The starting design was a helical minibinder of 91 residues that lay across strands and loops of its target, a DUF3757 domain-containing protein from Gilliamella.

Target sequence: MKGKRLYSTMIAIACLASVFSVNAYQIDCPKEMSFKIKFEEIPEGWEISEDKTYTSSFSTLGLFHDKPALKASLVPAKGTIDGQQQKLIWEVNHVKDTVPYYVVCQYGSGVAITKKIDLSMKSCWAVYSEDKDGKQGALHCSVNEAKNLH

Starting design: GLKKELKKLKKKVKKFSIKNKKKVLKAIFKVFDEFYDEMPNVEEEIYFKLAFILNKIYHLIQSADDDNIEEVKEELKELIKKALKIVKELE

Here is the predicted structure of the unmutated complex.
Amino acid sequence: MKGKRLYSTMIAIACLASVFSVNAYQIDCPKEMSFKIKFEEIPEGWEISEDKTYTSSFSTLGLFHDKPALKASLVPAKGTIDGQQQKLIWEVNHVKDTVPYYVVCQYGSGVAITKKIDLSMKSCWAVYSEDKDGKQGALHCSVNEAKNLH
Amino acid sequence: GLKKELKKLKKKVKKFSIKNKKKVLKAIFKVFDEFYDEMPNVEEEIYFKLAFILNKIYHLIQSADDDNIEEVKEELKELIKKALKIVKELE
């Protein structure tokens, strides 16, 4: 029974996997969202003129405590403007543990998409910028608490 | 305080244009600072109700352009009024 070489290899692989735990990540809001309009009812004698795909451009992003439908939105701890760039910072420390935070990317025409933020994150910040092609926004999150923000 | 900064924001919104958007954004950021300082012990329902209104104000300021500016200004006035009502009831 000579499995000691096998144990050492498996232990090394497991340790390497542990080292790659997420300490920070970035979520980019798409610059545009495509959608279709669906009518619940069309009056008798009428028909839809065109089955068209519409686009809406990115507007803003925000954070929510629990699902966005519950409307528990977070106020940033800090906001700054430097030229064309805005920075918003949130503390996302879990006071109640297990209730996740969500990012919402908002677009024109009431279009929005959302993603759950990893429970291990303690701070997030958004950086907005604008160029000739429109507005951009990205959320960065870290396992470290927010510090010394202007 | 929070009431004072909301009143300052209300005055800036009356003059809101694309040219002064940065000044209006700085005004809502000061409202955020006061909210963060003054609201830590407020009832959770009231906290998130006010937080939702303030974030909606920010999103409207951000979404303003030459085509929608007058509609945005009217919506901002109504939202700031709602926020002030909540803040006054806490006093």

On binder helix 2, Lys22, Leu25, Lys26 and Phe29 gathered around target Ile81, while Phe32, Phe35 and Tyr36 covered the target stretch from Val75 to Ala77. Helix 3 ran from the target loop around Lys71 to strand residues Thr60, Gln86 and Leu88. All structures and binding effects here came from computation rather than experiment. Each variant was made by mutating the incumbent, the best binder so far, and was compared with it.

## Variant 1: positions 48 and 52

Mutating phenylalanine 48 to tyrosine and phenylalanine 52 to tryptophan, both on helix 3, was predicted to strengthen binding. Tyr48 rested on target Ala72 as before, while Trp52 kept the contact with target Lys71 and also reached Phe64. The larger ring may have buried more surface, though neither mutation was tested alone. This variant became the incumbent.

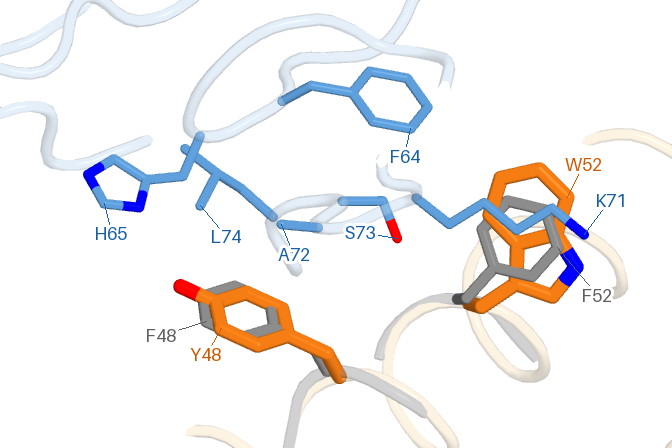
Phenylalanine 48 to tyrosine and phenylalanine 52 to tryptophan, with old side chains gray, new ones orange, and target residues including Phe64, Lys71 and Ala72 blue. Dashes in these pictures mark polar contacts in a single prediction; the text counts only contacts that most of the models share.

## Variant 2: positions 29, 32 and 63

Predicted affinity decreased sharply with phenylalanine 29 to aspartate, phenylalanine 32 to tryptophan and serine 63 to phenylalanine. Phe29 had covered target Gly79, Thr80, Ile81 and Leu88, Phe32 had met Val75 and Pro76, and Ser63 had hardly reached the target. No reliable pose emerged, but a charge on that largely nonpolar patch was plausibly costly.

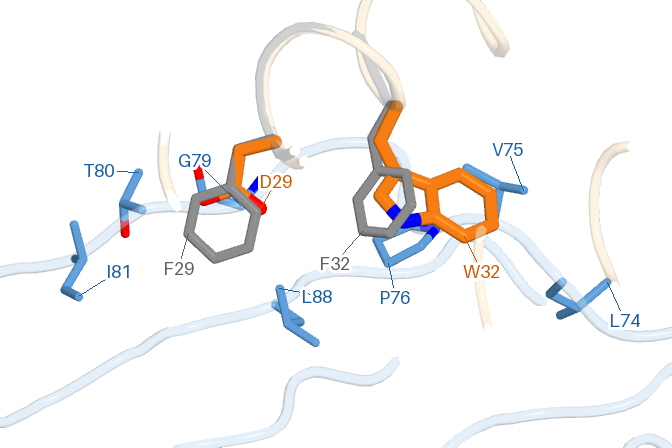
Phenylalanine 29 to aspartate and phenylalanine 32 to tryptophan, overlaid on the earlier pose near target Val75, Ile81 and Leu88.

## Variant 3: positions 35 and 62

Phenylalanine 35 to lysine with glutamine 62 to arginine underperformed badly in silico. Phe35 had leaned on target Val75, and Gln62 had hydrogen-bonded to target Gln86 and, through backbone, Lys135. The variant could not be placed with confidence; long cations may have suited neither site.

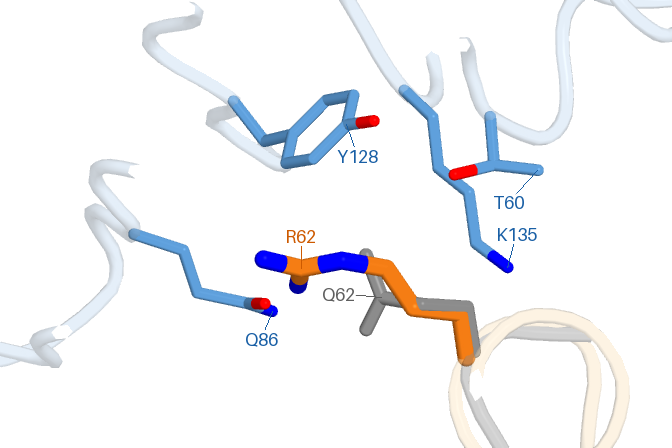
Glutamine 62 to arginine, overlaid on the earlier pose near target Gln86 and Lys135.

## Variant 4: positions 25 and 33

On helix 2, leucine 25 to threonine and aspartate 33 to tyrosine were expected to reduce affinity greatly. Leu25 had lain against target Ile81 and Gln86, whereas Asp33 had only grazed Ala77 and Lys78. The new pose was uncertain, but threonine, shorter and less suited to helices, perhaps left target Ile81 poorly covered.

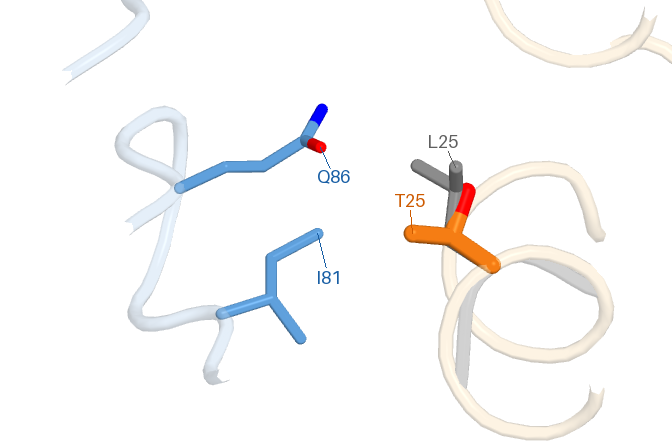
Leucine 25 to threonine, superimposed on the earlier pose beside target Ile81 and Gln86.

## Variant 5: positions 32 and 51

Combining phenylalanine 32 to leucine with alanine 51 to arginine was predicted to weaken binding severely. No dependable complex resulted. Leucine removed the ring over target Val75 and Pro76, and arginine added bulk where Ala51 had just brushed target Ser73 and Val75. Either could have spoiled the fit.

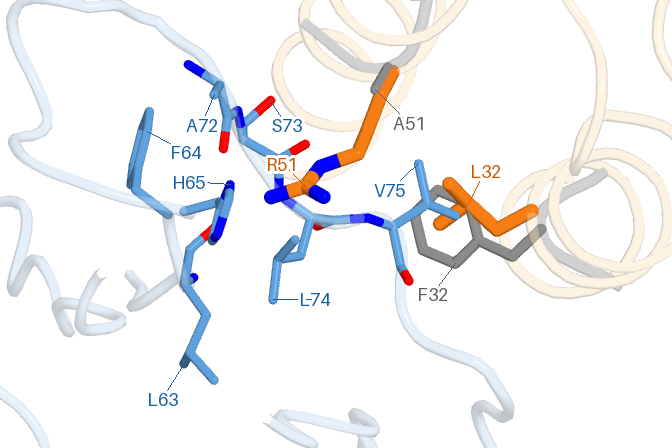
Phenylalanine 32 to leucine and alanine 51 to arginine, overlaid on the earlier pose near target Ser73, Leu74 and Val75.

## Variant 6: positions 36, 51 and 58

A large decrease in predicted affinity followed tyrosine 36 to serine, alanine 51 to arginine and tyrosine 58 to asparagine. Tyr36 had touched target Ala77 and hydrogen-bonded to Glu91; Tyr58 had touched target Leu88 and Tyr128 and hydrogen-bonded to Gln86. With no trustworthy pose, the lost rings and the arginine were all possible causes.

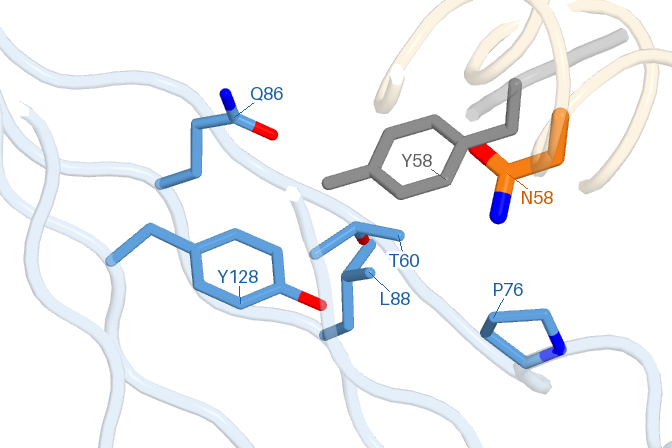
Tyrosine 58 to asparagine among target Gln86, Leu88 and Tyr128.

## Variant 7: position 82

Lysine 82 to glutamate left predicted affinity essentially unchanged. Neither side chain at this helix 4 position made lasting contact with the target, which probably explained why reversing the charge mattered so little. The mutation was not kept.

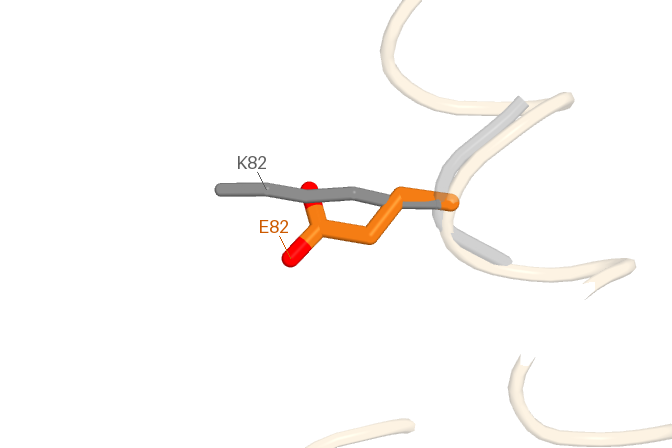
Lysine 82 to glutamate, with no target residue near enough to draw.

## Variant 8: positions 29 and 35

The variant carrying phenylalanine 29 to asparagine and phenylalanine 35 to tryptophan greatly underperformed in silico. Its placement was unresolved. Even a neutral polar residue may have been a poor substitute for the ring on target Ile81 and Leu88, although tryptophan could also have crowded target Val75.

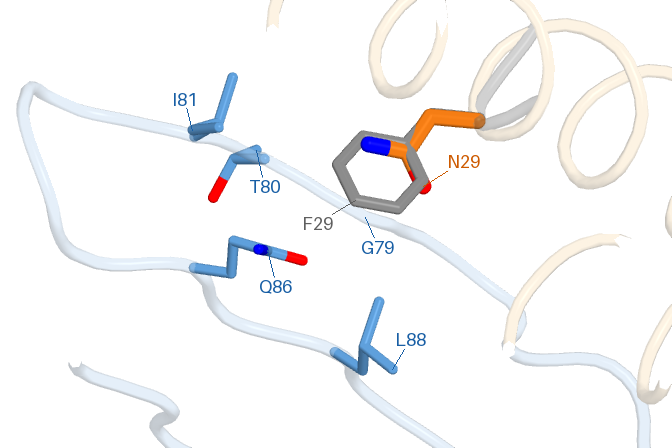
Phenylalanine 29 to asparagine, superimposed on the earlier pose by target Ile81 and Leu88.

## Variant 9: positions 52 and 58

Tryptophan 52 to leucine and tyrosine 58 to tryptophan were together expected to reduce affinity. Leu52 gave up target Phe64 and Lys71 and only skimmed Ser73. Trp58 preserved the tyrosine's contacts and added target Trp90, and Tyr48 gained target Ser73. Losing the aromatic ring at position 52 may have outweighed those additions.

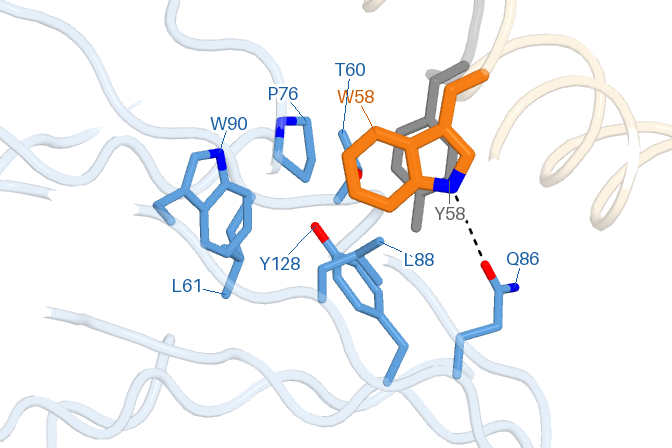
Tyrosine 58 to tryptophan among target Gln86, Leu88, Trp90 and Tyr128.

## Variant 10: positions 35, 51 and 58

With phenylalanine 35 to leucine, alanine 51 to glutamate and tyrosine 58 to leucine, predicted affinity decreased steeply. No convincing pose was found. Leucine could not supply Tyr58's hydrogen bond to target Gln86, and the other mutations removed a ring and added a charge near target Val75, so the cause remained ambiguous.

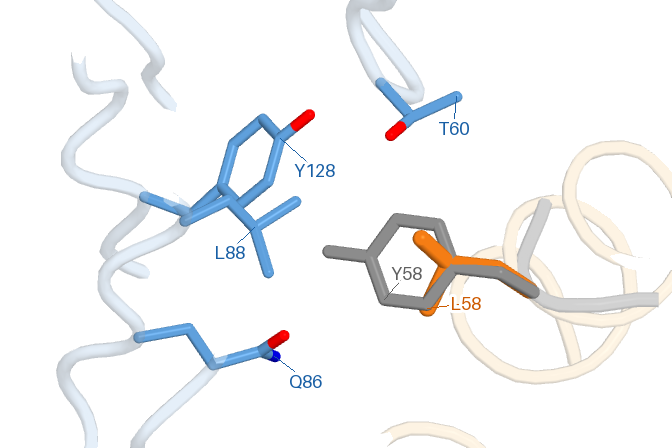
Tyrosine 58 to leucine, overlaid on the earlier pose near target Gln86, Leu88 and Tyr128.

## Variant 11: position 36

Tyrosine 36 to histidine outperformed the incumbent in silico. Tyrosine had touched target Ala77 and hydrogen-bonded to Glu91. Histidine traded that bond for hydrogen bonds to the backbone of target Val75 and Pro76, nestling against both and Ala77. Its compact polar ring seemed a better match for this exposed backbone, and the mutation was carried forward.

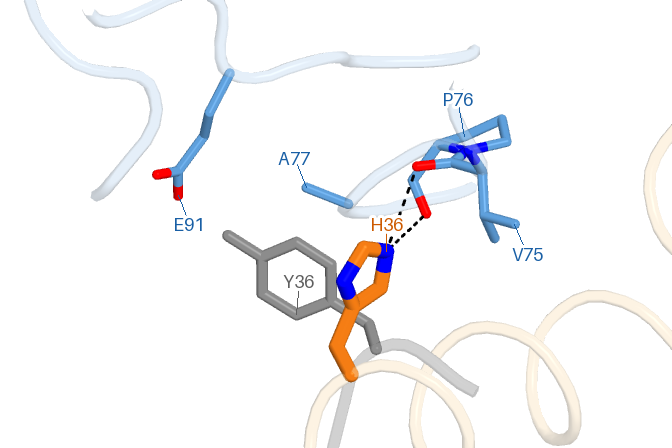
Tyrosine 36 to histidine beside target Val75, Pro76, Ala77 and Glu91.

## Variant 12: positions 25 and 48

Leucine 25 to lysine with tyrosine 48 to lysine was predicted to weaken binding. Yet Lys25 still met target Ile81 and gained a hydrogen bond to Gln86, and Lys48 stayed on target Ala72. The contacts did not explain the result.

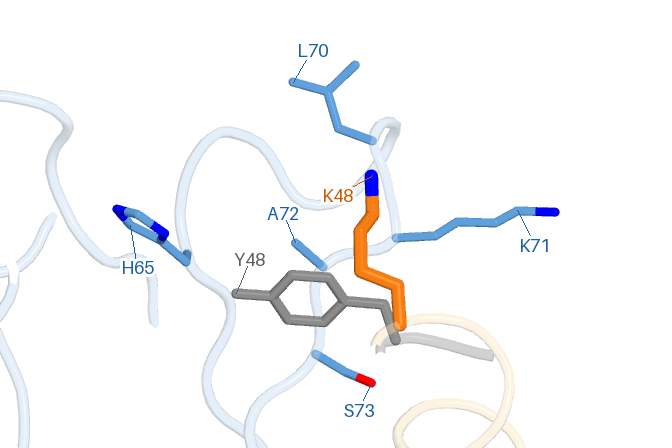
Tyrosine 48 to lysine near target Lys71, Ala72 and Ser73.

## Variant 13: positions 40, 52 and 59

Proline 40 to glutamate, tryptophan 52 to tyrosine and histidine 59 to asparagine were jointly expected to enhance affinity. Loop position 40 had no stable target contact before or after, and Tyr52 retained target Phe64 and Lys71. Asn59 stayed against target Thr60 without histidine's hydrogen bond, while binder Asn55 gained packing against target Ser73. These small shifts pointed to no clear cause. All three mutations entered the incumbent.

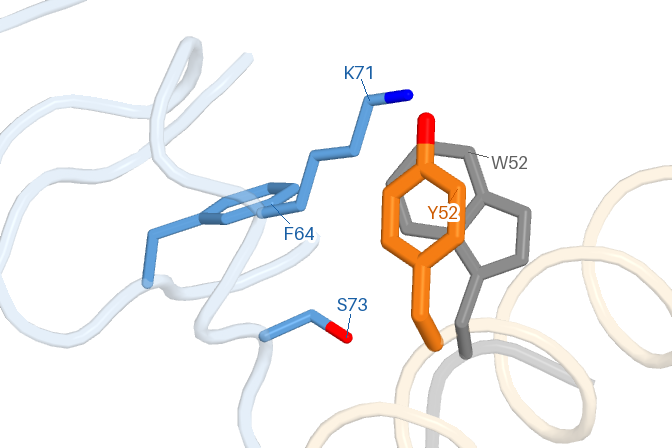
Tryptophan 52 to tyrosine beside target Phe64, Lys71 and Ser73.

## Variant 14: positions 29 and 35

Predicted affinity decreased greatly after mutating phenylalanine 29 to proline and phenylalanine 35 to methionine. The rings on target Ile81 and Val75 were both gone, and no pose was credible. Proline, lacking a backbone amide hydrogen, may also have distorted helix 2.

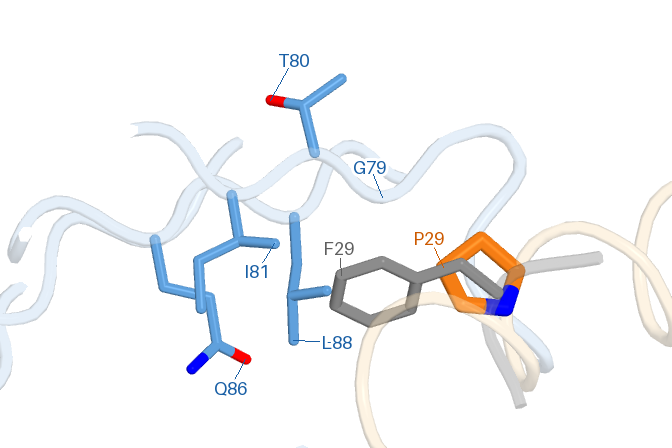
Phenylalanine 29 to proline, overlaid on the earlier pose near target Gly79, Ile81 and Leu88.

## Variant 15: position 51

On its own, alanine 51 to tyrosine was predicted to weaken binding drastically. Alanine had made only glancing contact with target Ser73 and Val75, yet replacing it left no reliable pose. Since the arginine and glutamate variants had also fared badly, the likeliest reading was that this site had little room for a larger side chain.

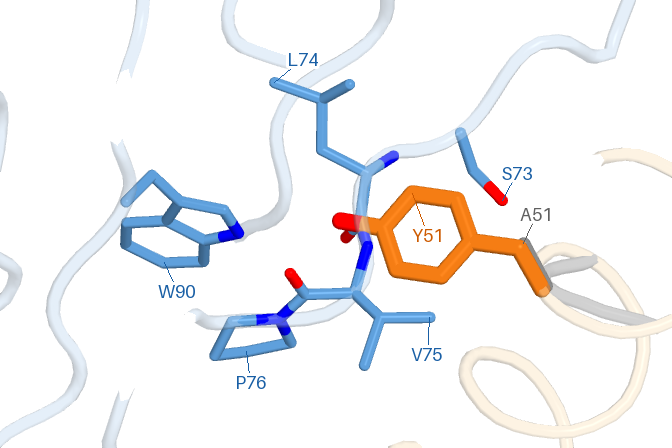
Alanine 51 to tyrosine, superimposed on the earlier pose by target Ser73, Leu74 and Val75.

## Variant 16: positions 26, 29 and 36

The combination of lysine 26 to glutamine, phenylalanine 29 to tyrosine and histidine 36 to asparagine underperformed in silico. Tyr29 kept most of the ring's packing and hydrogen-bonded to target Gln86, but Gln26 scarcely reached target Ile81, and Asn36 retained only the bond to the backbone of target Pro76. Binder Lys22 lost its hydrogen bond to target Gly83, and Asn55 its packing on target Ser73. This thinner interface probably cost more than the new bond offered.

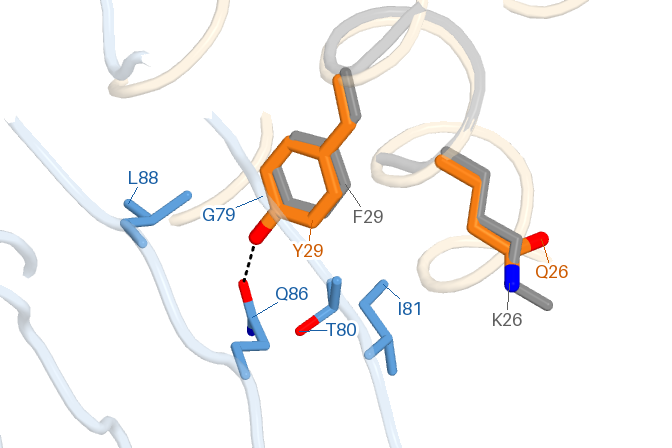
Lysine 26 to glutamine and phenylalanine 29 to tyrosine near target Ile81, Gln86 and Leu88.

## Variant 17: positions 26 and 29

Lysine 26 to isoleucine and phenylalanine 29 to glutamine were expected to reduce affinity by a wide margin. Both positions lost target Ile81, and Gln29 merely grazed target Lys87 and Leu88. Binder Lys22 also let go of target Ile81 and Gly83, suggesting that this part of helix 2 had lost its anchor. A new salt bridge from binder Asp33 to target Lys78 did not compensate.

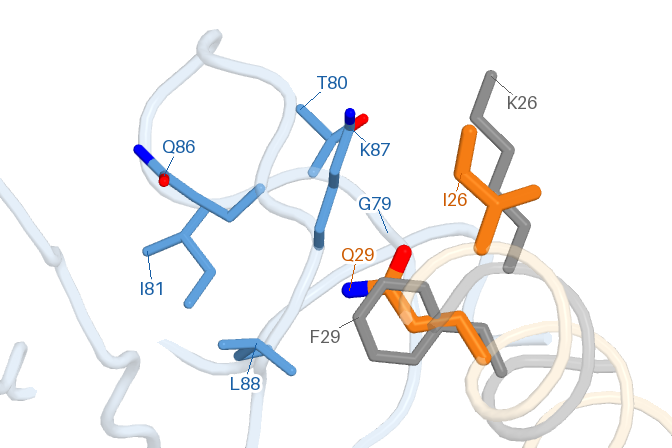
Lysine 26 to isoleucine and phenylalanine 29 to glutamine near target Ile81, Lys87 and Leu88.

## The resulting design

Variant 13 was the best overall, far outperforming the start in silico with a confidently modelled interface. It differed from the start by His36, Glu40, Tyr48, Tyr52 and Asn59.

Final sequence: GLKKELKKLKKKVKKFSIKNKKKVLKAIFKVFDEFHDEMENVEEEIYYKLAYILNKIYNLIQSADDDNIEEVKEELKELIKKALKIVKELE

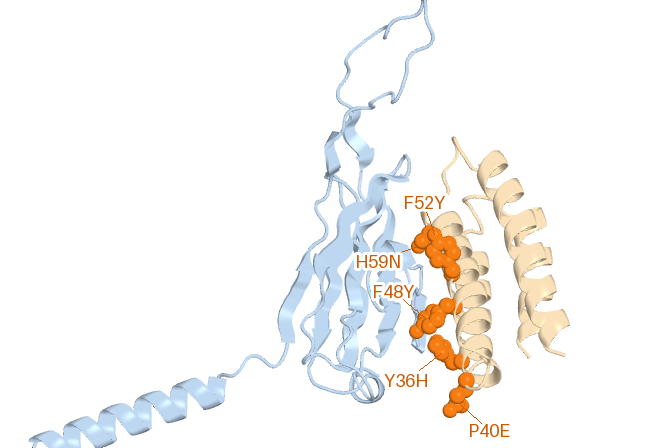
The final complex, with the target pale blue, the binder pale orange, and side chains that differ from the start as orange spheres.

On binder helix 2, the predictions favored a nonpolar ring at position 29 over target Ile81 and Leu88, supported by Lys22, Leu25 and Lys26. They favored histidine at 36 against the backbone of target Val75 and Pro76, the only gain traced to a single mutation, with Phe32 and Phe35 retained beside it.

On helix 3, they favored aromatic side chains at 48 and 52 facing target Ala72, Phe64 and Lys71, and a small residue at 51. Binder Asn55, Tyr58 and Gln62 supplied neutral hydrogen-bonding groups for target Ser73, Leu74 and Gln86, while Asn59 rested on target Thr60.

The predictions argued most clearly against enlarging binder Ala51 or removing the ring at 29. Variants replacing Leu25, Phe32, Phe35, Tyr58 or Gln62 also lost predicted affinity, though always alongside other mutations, and added polar contacts did not rescue variants that had given up packing.